Binder mutations against Bacillota adenylate kinase

The target is adenylate kinase from Bacillota: MQRIIVIGCPGSGKSTFSKILHDITKIHLVHLDRLYWNDDGTTVDQRVFMEKLKKEIKKAQWIIDGNYSSTMEFRMKYCDTIFFLDYPLDICLEGINLRKGKQRSDLPYIEATEKEDEKFINYIKKYDVESRPKTISLLKKYSDKKIIIFKNRNEATNFLKDLLNKQSKNSR

The starting design is a 65-residue minibinder: NMTPSERERRARMKRRLRRRLKELIAMSNGDEEDRSHIRNIRELLRNNELELAEIVVEILARKVQ

Co-folded model of the target and the binder:
Amino acid sequence: MQRIIVIGCPGSGKSTFSKILHDITKIHLVHLDRLYWNDDGTTVDQRVFMEKLKKEIKKAQWIIDGNYSSTMEFRMKYCDTIFFLDYPLDICLEGINLRKGKQRSDLPYIEATEKEDEKFINYIKKYDVESRPKTISLLKKYSDKKIIIFKNRNEATNFLKDLLNKQSKNSR
Amino acid sequence: NMTPSERERRARMKRRLRRRLKELIAMSNGDEEDRSHIRNIRELLRNNELELAEIVVEILARKVQ
Repeated sequence: MQRIIVIGCPGSGKSTFSKILHDITKIHLVHLDRLYWNDDGTTVDQRVFMEKLKKEIKKAQWIIDGNYSSTMEFRMKYCDTIFFLDYPLDICLEGINLRKGKQRSDLPYIEATEKEDEKFINYIKKYDVESRPKTISLLKKYSDKKIIIFKNRNEATNFLKDLLNKQSKNSR
Repeated sequence: NMTPSERERRARMKRRLRRRLKELIAMSNGDEEDRSHIRNIRELLRNNELELAEIVVEILARKVQ
């Protein structure tokens, strides 16, 4: 696997999985959120976002994490491997609540407005109805790719452990 | 959902991983790759992602040892 996408609902731990996959494989990691969001909280327009994405996809090896459904098929066309963190909605909601309930040393302020939280939670709740069916359809269209689906956090963790152990045997 | 016994076991694991991290930091030459692993381990420990933290601790251990 050399050109990898990582997809799944918000709160599934895509970024965490991708970072560890990068640490094991040494393949360059691109977070789609870093291509889309500026440091000041504004966003780039779709044209600029697509230009940035095209530059990354031209490279021989990459890990790209994020959903961004408008560009998902483009990424699937050029990838060789797809990780789909397909967790039940309650697991994804729990992941968001755990981060919100903890004081993070890298965040000077964790109080999101209640209205913004409600919007984000509603987006996640609608994932199964609006986003997931589209993702499943694309996975069927690109079934010639290596597709790895995780149904819970333990499966993703065990995959990473097994990958690390396999690398140890090969790298001696 | 965790029992008191499970909570205690995870607390011991977290302390063990923190001690191991300190040892590995002392062995590190301080390059950017090591610093990146250390930041990731610290975030994972802070979030009680202990099983994932253990994976990255092993990755760092293989590099510095």

Every structure and outcome here comes from computational prediction, not from laboratory measurement.

Q: The starting design is the first parent. Binder E33 forms a salt bridge with target K26, and binder L44 grazes target T16 and I20. How does E33K/L44V compare?

A: It is predicted to bind worse and is set aside. K33 finds no lasting partner, and V44 grazes only T16. Replacing an attractive charge pair with two lysines is a likely cost, though the smaller valine may contribute.

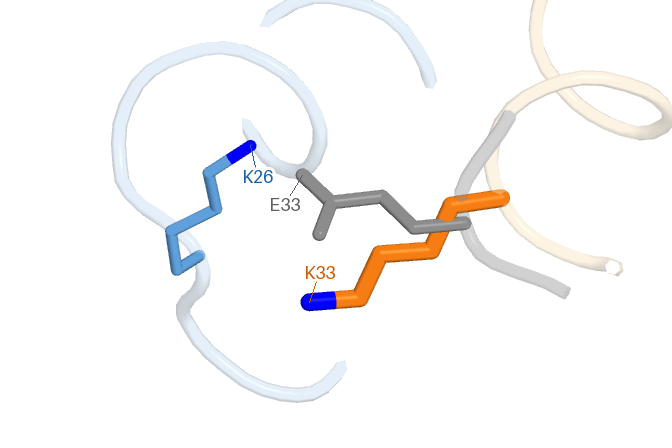
E33K is shown near target K26, with the old side chain in gray, the new one in orange and target residues in blue. These views use one predicted model apiece and draw its polar contacts as dashes; the text follows the consensus of the predictions, so the two can differ.

Q: Binder E58, in helix 3, rests against target L164. What does E58F do?

A: Predicted binding is far worse, and the variant has no reliable placement on the target. Although phenylalanine might seem a good partner for leucine, its rigid ring may not fit here.

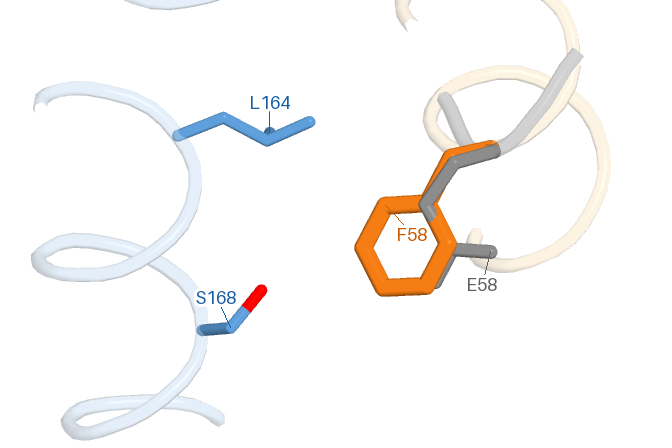
E58F is shown with target L164 and S168.

Q: In helix 2, binder E43 makes a salt bridge with target K19, while binder R46 has no consistent contact. What follows from E43F/R46A?

A: The variant is predicted to bind better and becomes the parent. The salt bridge is gone, F43 only brushes target T16, and A46 makes no lasting contact. These contacts do not explain the gain, and neither mutation can be credited alone.

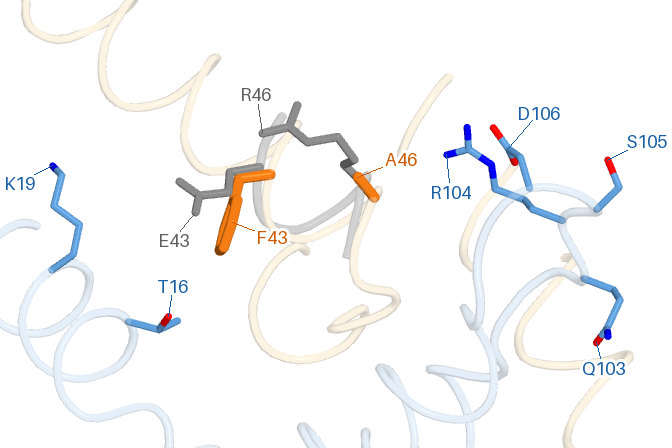
E43F/R46A is shown with target T16, K19, Q103, R104, S105 and D106.

Q: In this parent, binder S36 hydrogen bonds to target K19. How does S36R fare?

A: Predicted binding is worse, so S36 stays. R36 forms a salt bridge with target D23, but this apparently does not repay losing the hydrogen bond and bringing a positive charge near K19.

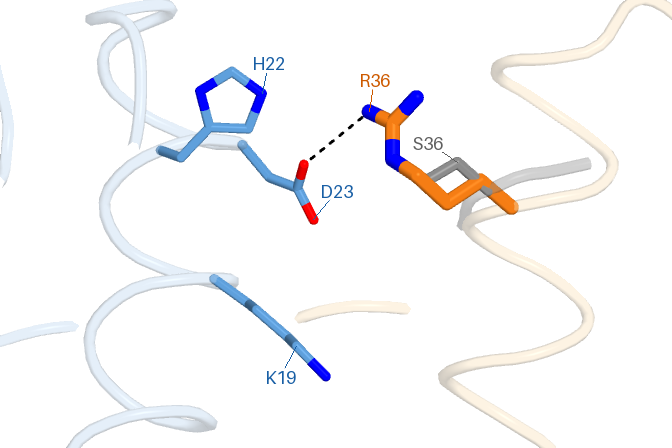
S36R is shown with target K19, H22 and D23.

Q: Binder L52, in helix 3, sits against target I20 and T157. What is the effect of L52I?

A: This variant is predicted to bind far worse, and no convincing complex emerges. Isoleucine matches leucine in size but branches closer to the backbone, so the site probably depends on shape as well as hydrophobicity.

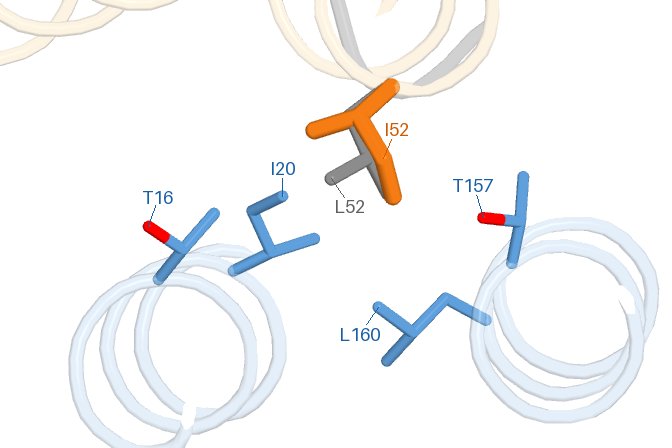
L52I is shown with target T16, I20, T157 and L160.

Q: Binder E51 lightly touches target T157, and binder I55 lies against target L160 and K161. What happens with E51K/I55R?

A: The binder is predicted to bind far worse, and it adopts a different pose. R55 now meets target D23 in a salt bridge, while K51 grazes target L164. A charged side chain probably suits the surface around L160 poorly, and either new positive charge could be repelled by K161.

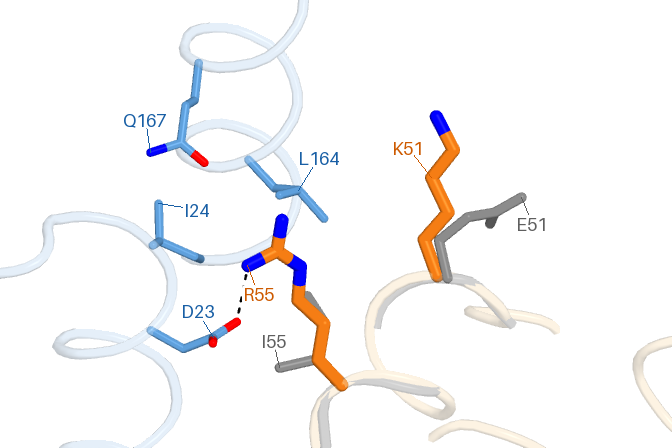
E51K/I55R is shown with target D23, I24, L164 and Q167, with the parent superimposed on the variant's pose.

Q: Binder I55 contacts target L160 and K161, and its neighbor V56 contacts target I20. How does I55S/V56Y compare?

A: Predicted binding falls steeply, with no dependable pose. Serine removes much of a nonpolar side chain, while tyrosine adds bulk where a small valine fits. Either could disrupt the packing of helix 3.

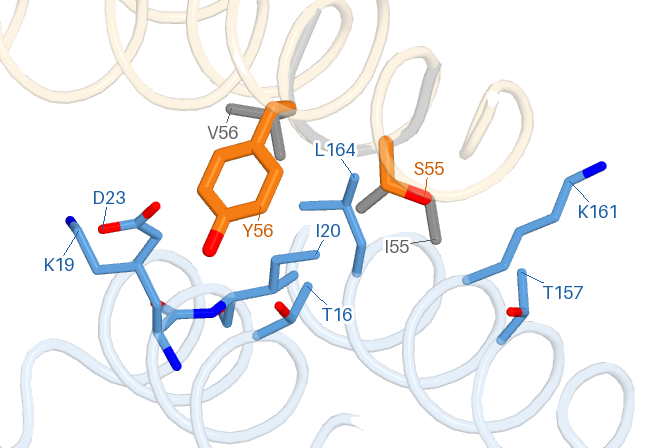
I55S/V56Y is laid onto the parent's pose, with target T16, K19, I20, D23, T157, K161 and L164.

Q: The parent still has E58 against target L164. What about E58H?

A: It is predicted to bind far worse. H58 makes only a glancing contact with L164. Together with E58F, this suggests that a ring is a poor substitute for glutamate's flexible chain here.

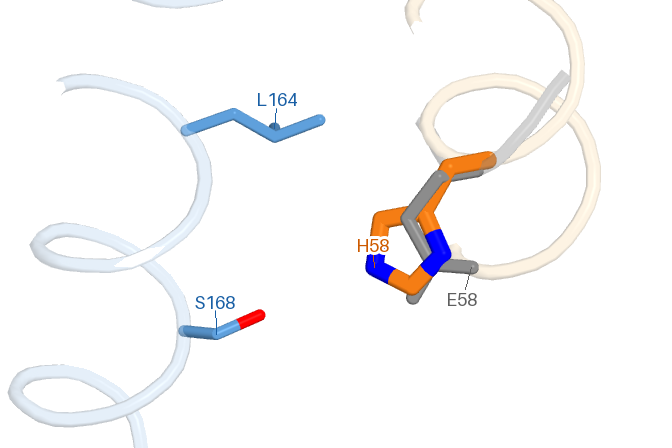
E58H is shown with target L164 and S168.

Q: Binder I59 lies against target D23 and L164. Binder R62 hydrogen bonds to the backbone of L164 and rests on that residue and target S168. What does I59K/R62Y do?

A: The prediction is for far worse binding, without a credible pose. Lysine could in principle pair with D23, but it also puts a charge beside L164, and tyrosine may be unable to reproduce arginine's backbone hydrogen bond. Their separate effects are unknown.

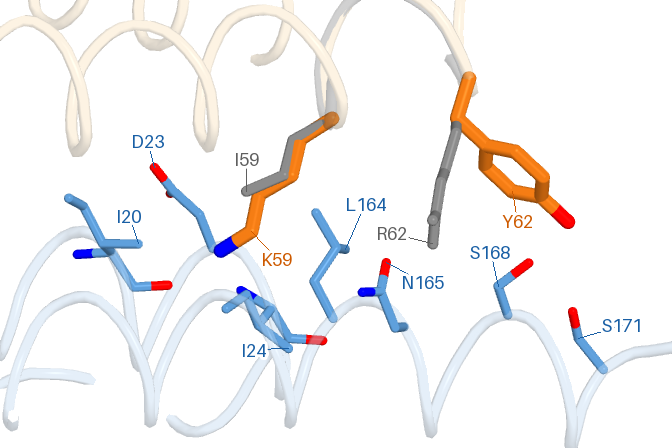
I59K/R62Y is laid onto the parent's pose, with target I20, D23, I24, L164, N165, S168 and S171.

Q: E58D shortens the binder side chain that touches target L164 while keeping its charge. How does it fare?

A: It is predicted to bind worse, though by less than the ring substitutions. D58 only just reaches L164. The shorter chain may give up useful packing, and aspartate is also less favorable in a helix.

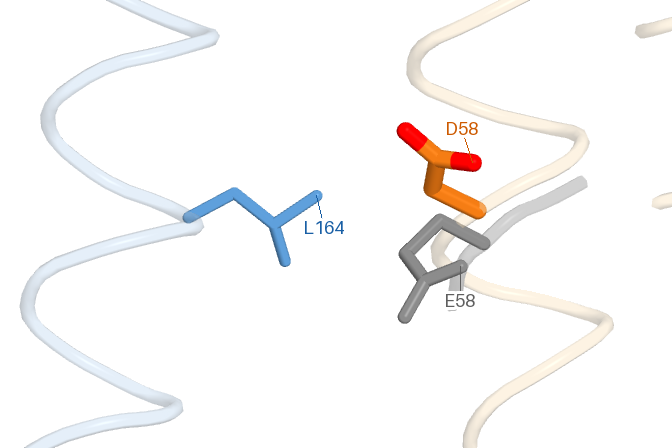
E58D is shown with target L164.

Q: Binder S36 hydrogen bonds to target K19, and binder H37 leans on target D23. What is the result of S36A/H37I?

A: Predicted binding worsens, and the parent stands. A36 has no lasting contact, and I37 only skims D23. Both mutations remove polar groups facing charged target residues, which plausibly explains the loss.

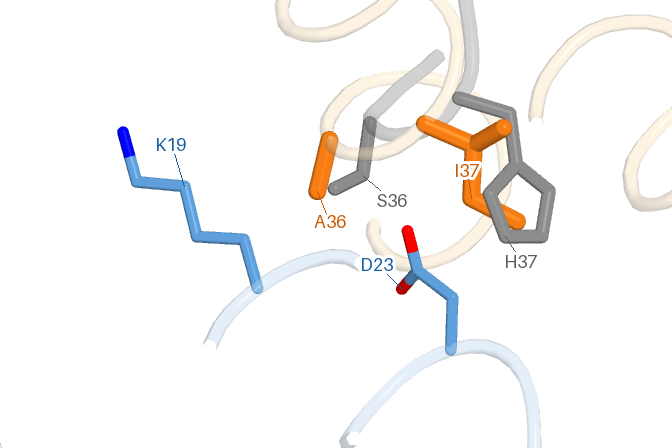
S36A/H37I is shown with target K19 and D23.

Q: In the parent, binder N40 only brushes target K19, I20 and D23, while binder E58 rests on target L164. How does N40R/E58N compare?

A: This pair is predicted to bind better, and both mutations carry forward. R40 lies along K19 and D23 and forms a salt bridge with D23, while N58 keeps just a faint contact with L164. Arginine's reach and charge are the likelier source of the gain, though this variant cannot separate the two mutations.

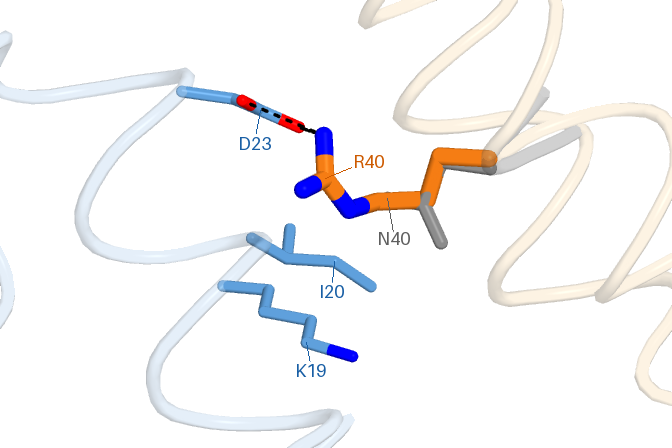
N40R is shown with target K19, I20 and D23.

Q: Binder R40 now contacts target K19 and pairs with D23, and binder L52 contacts target I20 and T157. What does R40Q/L52M do?

A: The variant is predicted to bind worse. M52 keeps leucine's partners and adds target T16 and L160, and binder E51 and I55 settle against T157. However, Q40 only grazes T16, K19, I20 and D23, and binder H37 and I59 lose their packing against D23. The losses around D23 seem to outweigh the added contacts.

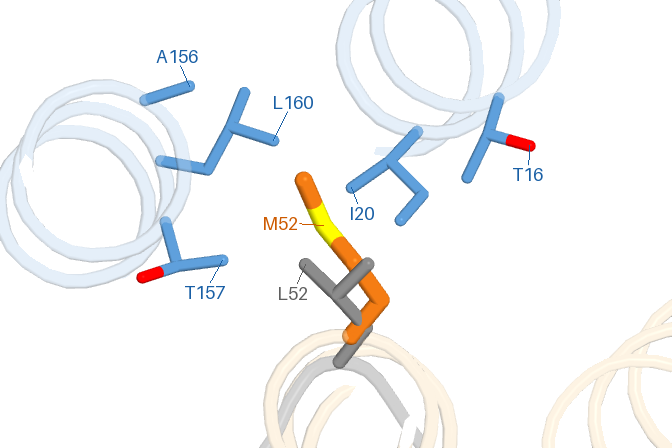
L52M is shown with target T16, I20, A156, T157 and L160.

Q: R40N returns the binder residue that contacts target K19 and D23 to asparagine, leaving N58 in place. What happens?

A: Predicted binding becomes far worse. N40 still touches K19, but the salt bridge and packing with D23 disappear. This single mutation isolates the value of R40 and supports crediting it for the earlier gain.

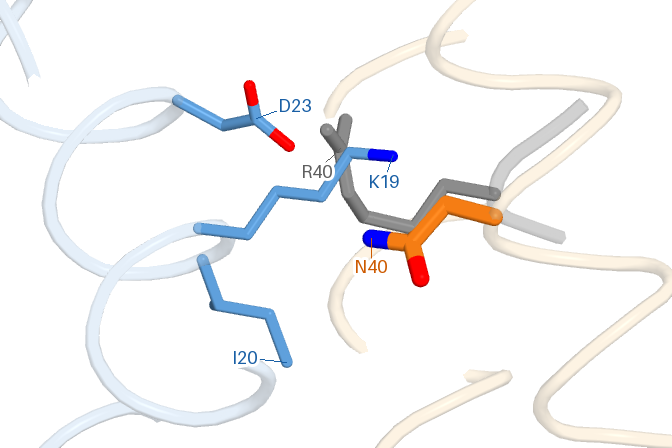
R40N is shown with target K19, I20 and D23.

Q: Binder A46 has no consistent contact with the target. What is the effect of A46Q?

A: Predicted binding is about the same, and the parent keeps A46. Q46 finds no lasting partner either, so this position appears to contribute little directly.

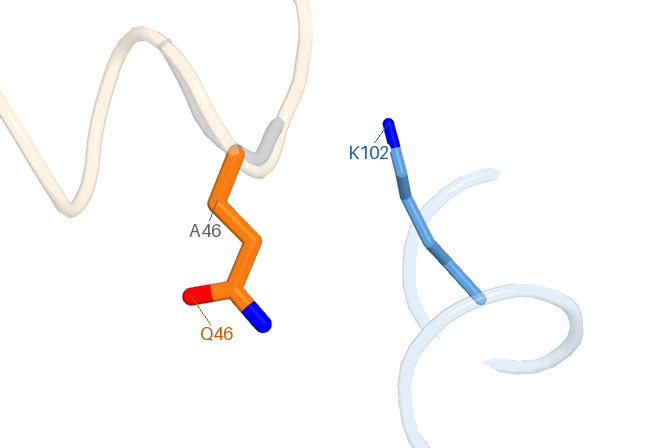
A46Q is shown with target K102.

Q: Binder H37 rests against target D23. How does H37D fare?

A: It is predicted to bind far worse, and its placement is uncertain. The likely cause is repulsion between the new carboxylate and D23, along with the loss of histidine's packing.

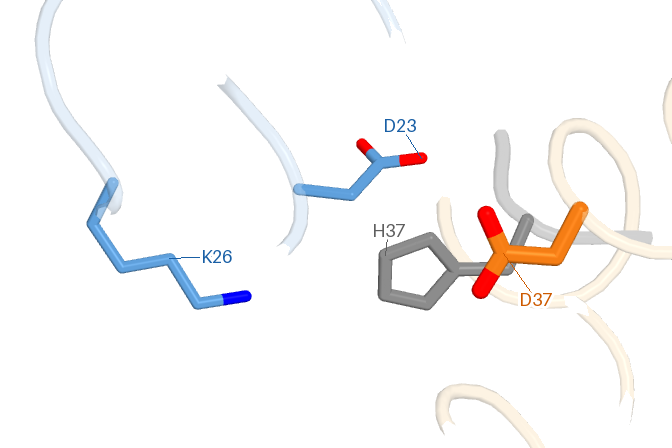
H37D is shown with target D23 and K26.

Q: Binder I59 touches target D23, I24 and L164. What follows from I59V?

A: The variant is predicted to bind better and becomes the parent. V59 keeps D23 and L164 but gives up I24, and binder H37 gains a hydrogen bond to target K26. Removing one carbon may let the helices settle more comfortably while keeping this position nonpolar.

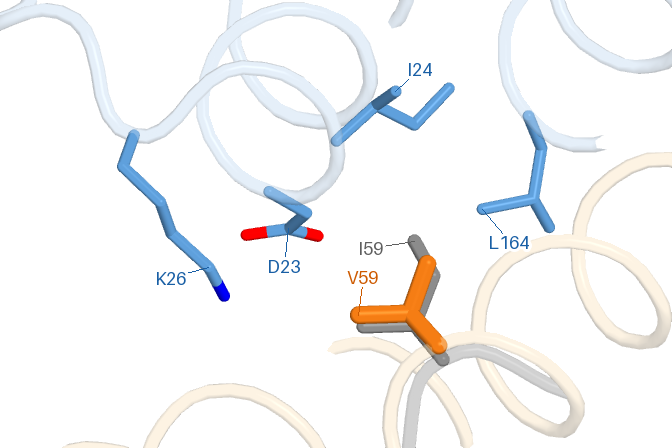
I59V is shown with target D23, I24, K26 and L164.

Q: Binder E51 just reaches target T157, and binder N58 just reaches target L164. What does E51Q/N58Y do?

A: Predicted binding is far worse, so neither mutation is kept. Q51 makes fuller contact with target T157 and K161, and Y58 with L164, but binder V59 loses L164. Tyrosine may displace its neighbor, consistent with the other rings at position 58, although removing a negative charge near K161 could also matter.

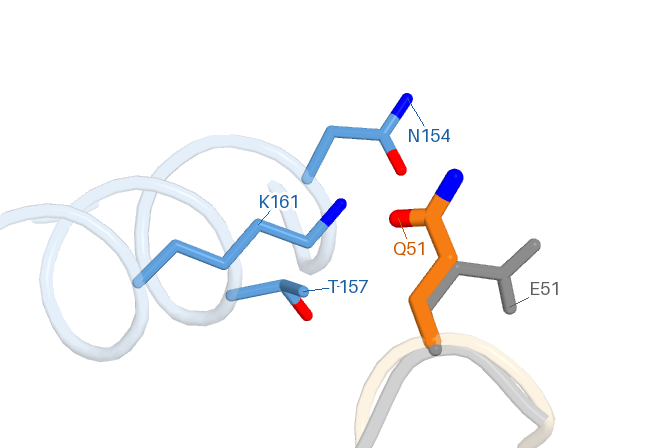
E51Q is shown with target N154, T157 and K161.

The best design overall carries N40R/E43F/R46A/E58N/I59V. It is predicted to bind far better than the starting design, with a confidently modelled interface.

Its sequence is: NMTPSERERRARMKRRLRRRLKELIAMSNGDEEDRSHIRRIRFLLANNELELAEIVVNVLARKVQ

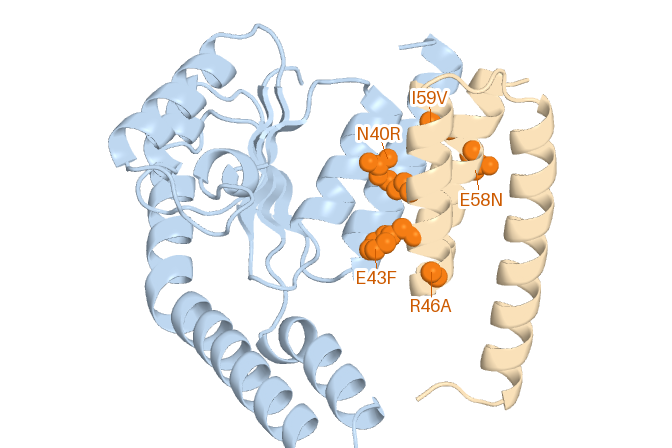
The final complex is shown with the target in pale blue, the binder in pale orange and the side chains that differ from the start as orange spheres.

The predictions favor a binder whose helix 2 meets the target's charged residues with complementary polar groups. Binder R40 has the clearest support, reaching along target K19 to form a salt bridge with D23. Binder H37 hydrogen bonds to target D23 and K26, and binder E33 pairs with K26. Serine is preferred to arginine at binder position 36, while position 46 accepts alanine or glutamine.

On helix 3, the predictions favor aliphatic side chains of the right size and shape: L52 against target I20 and T157, I55 against L160 and K161, V56 against I20, and V59 against D23 and L164. Binder R62 adds a hydrogen bond to the backbone of target L164 and contacts S168. The evidence for positions 55, 56 and 62 comes only from paired mutations.

The predictions argue against rings at binder position 58, isoleucine at 52, an acid at 37 and a neutral amide in place of R40. Pairs that put charged or polar residues at 55 or 59 also fare badly. Extra contacts and new salt bridges are not enough in themselves, since several variants gain them while giving up others and are predicted to bind worse.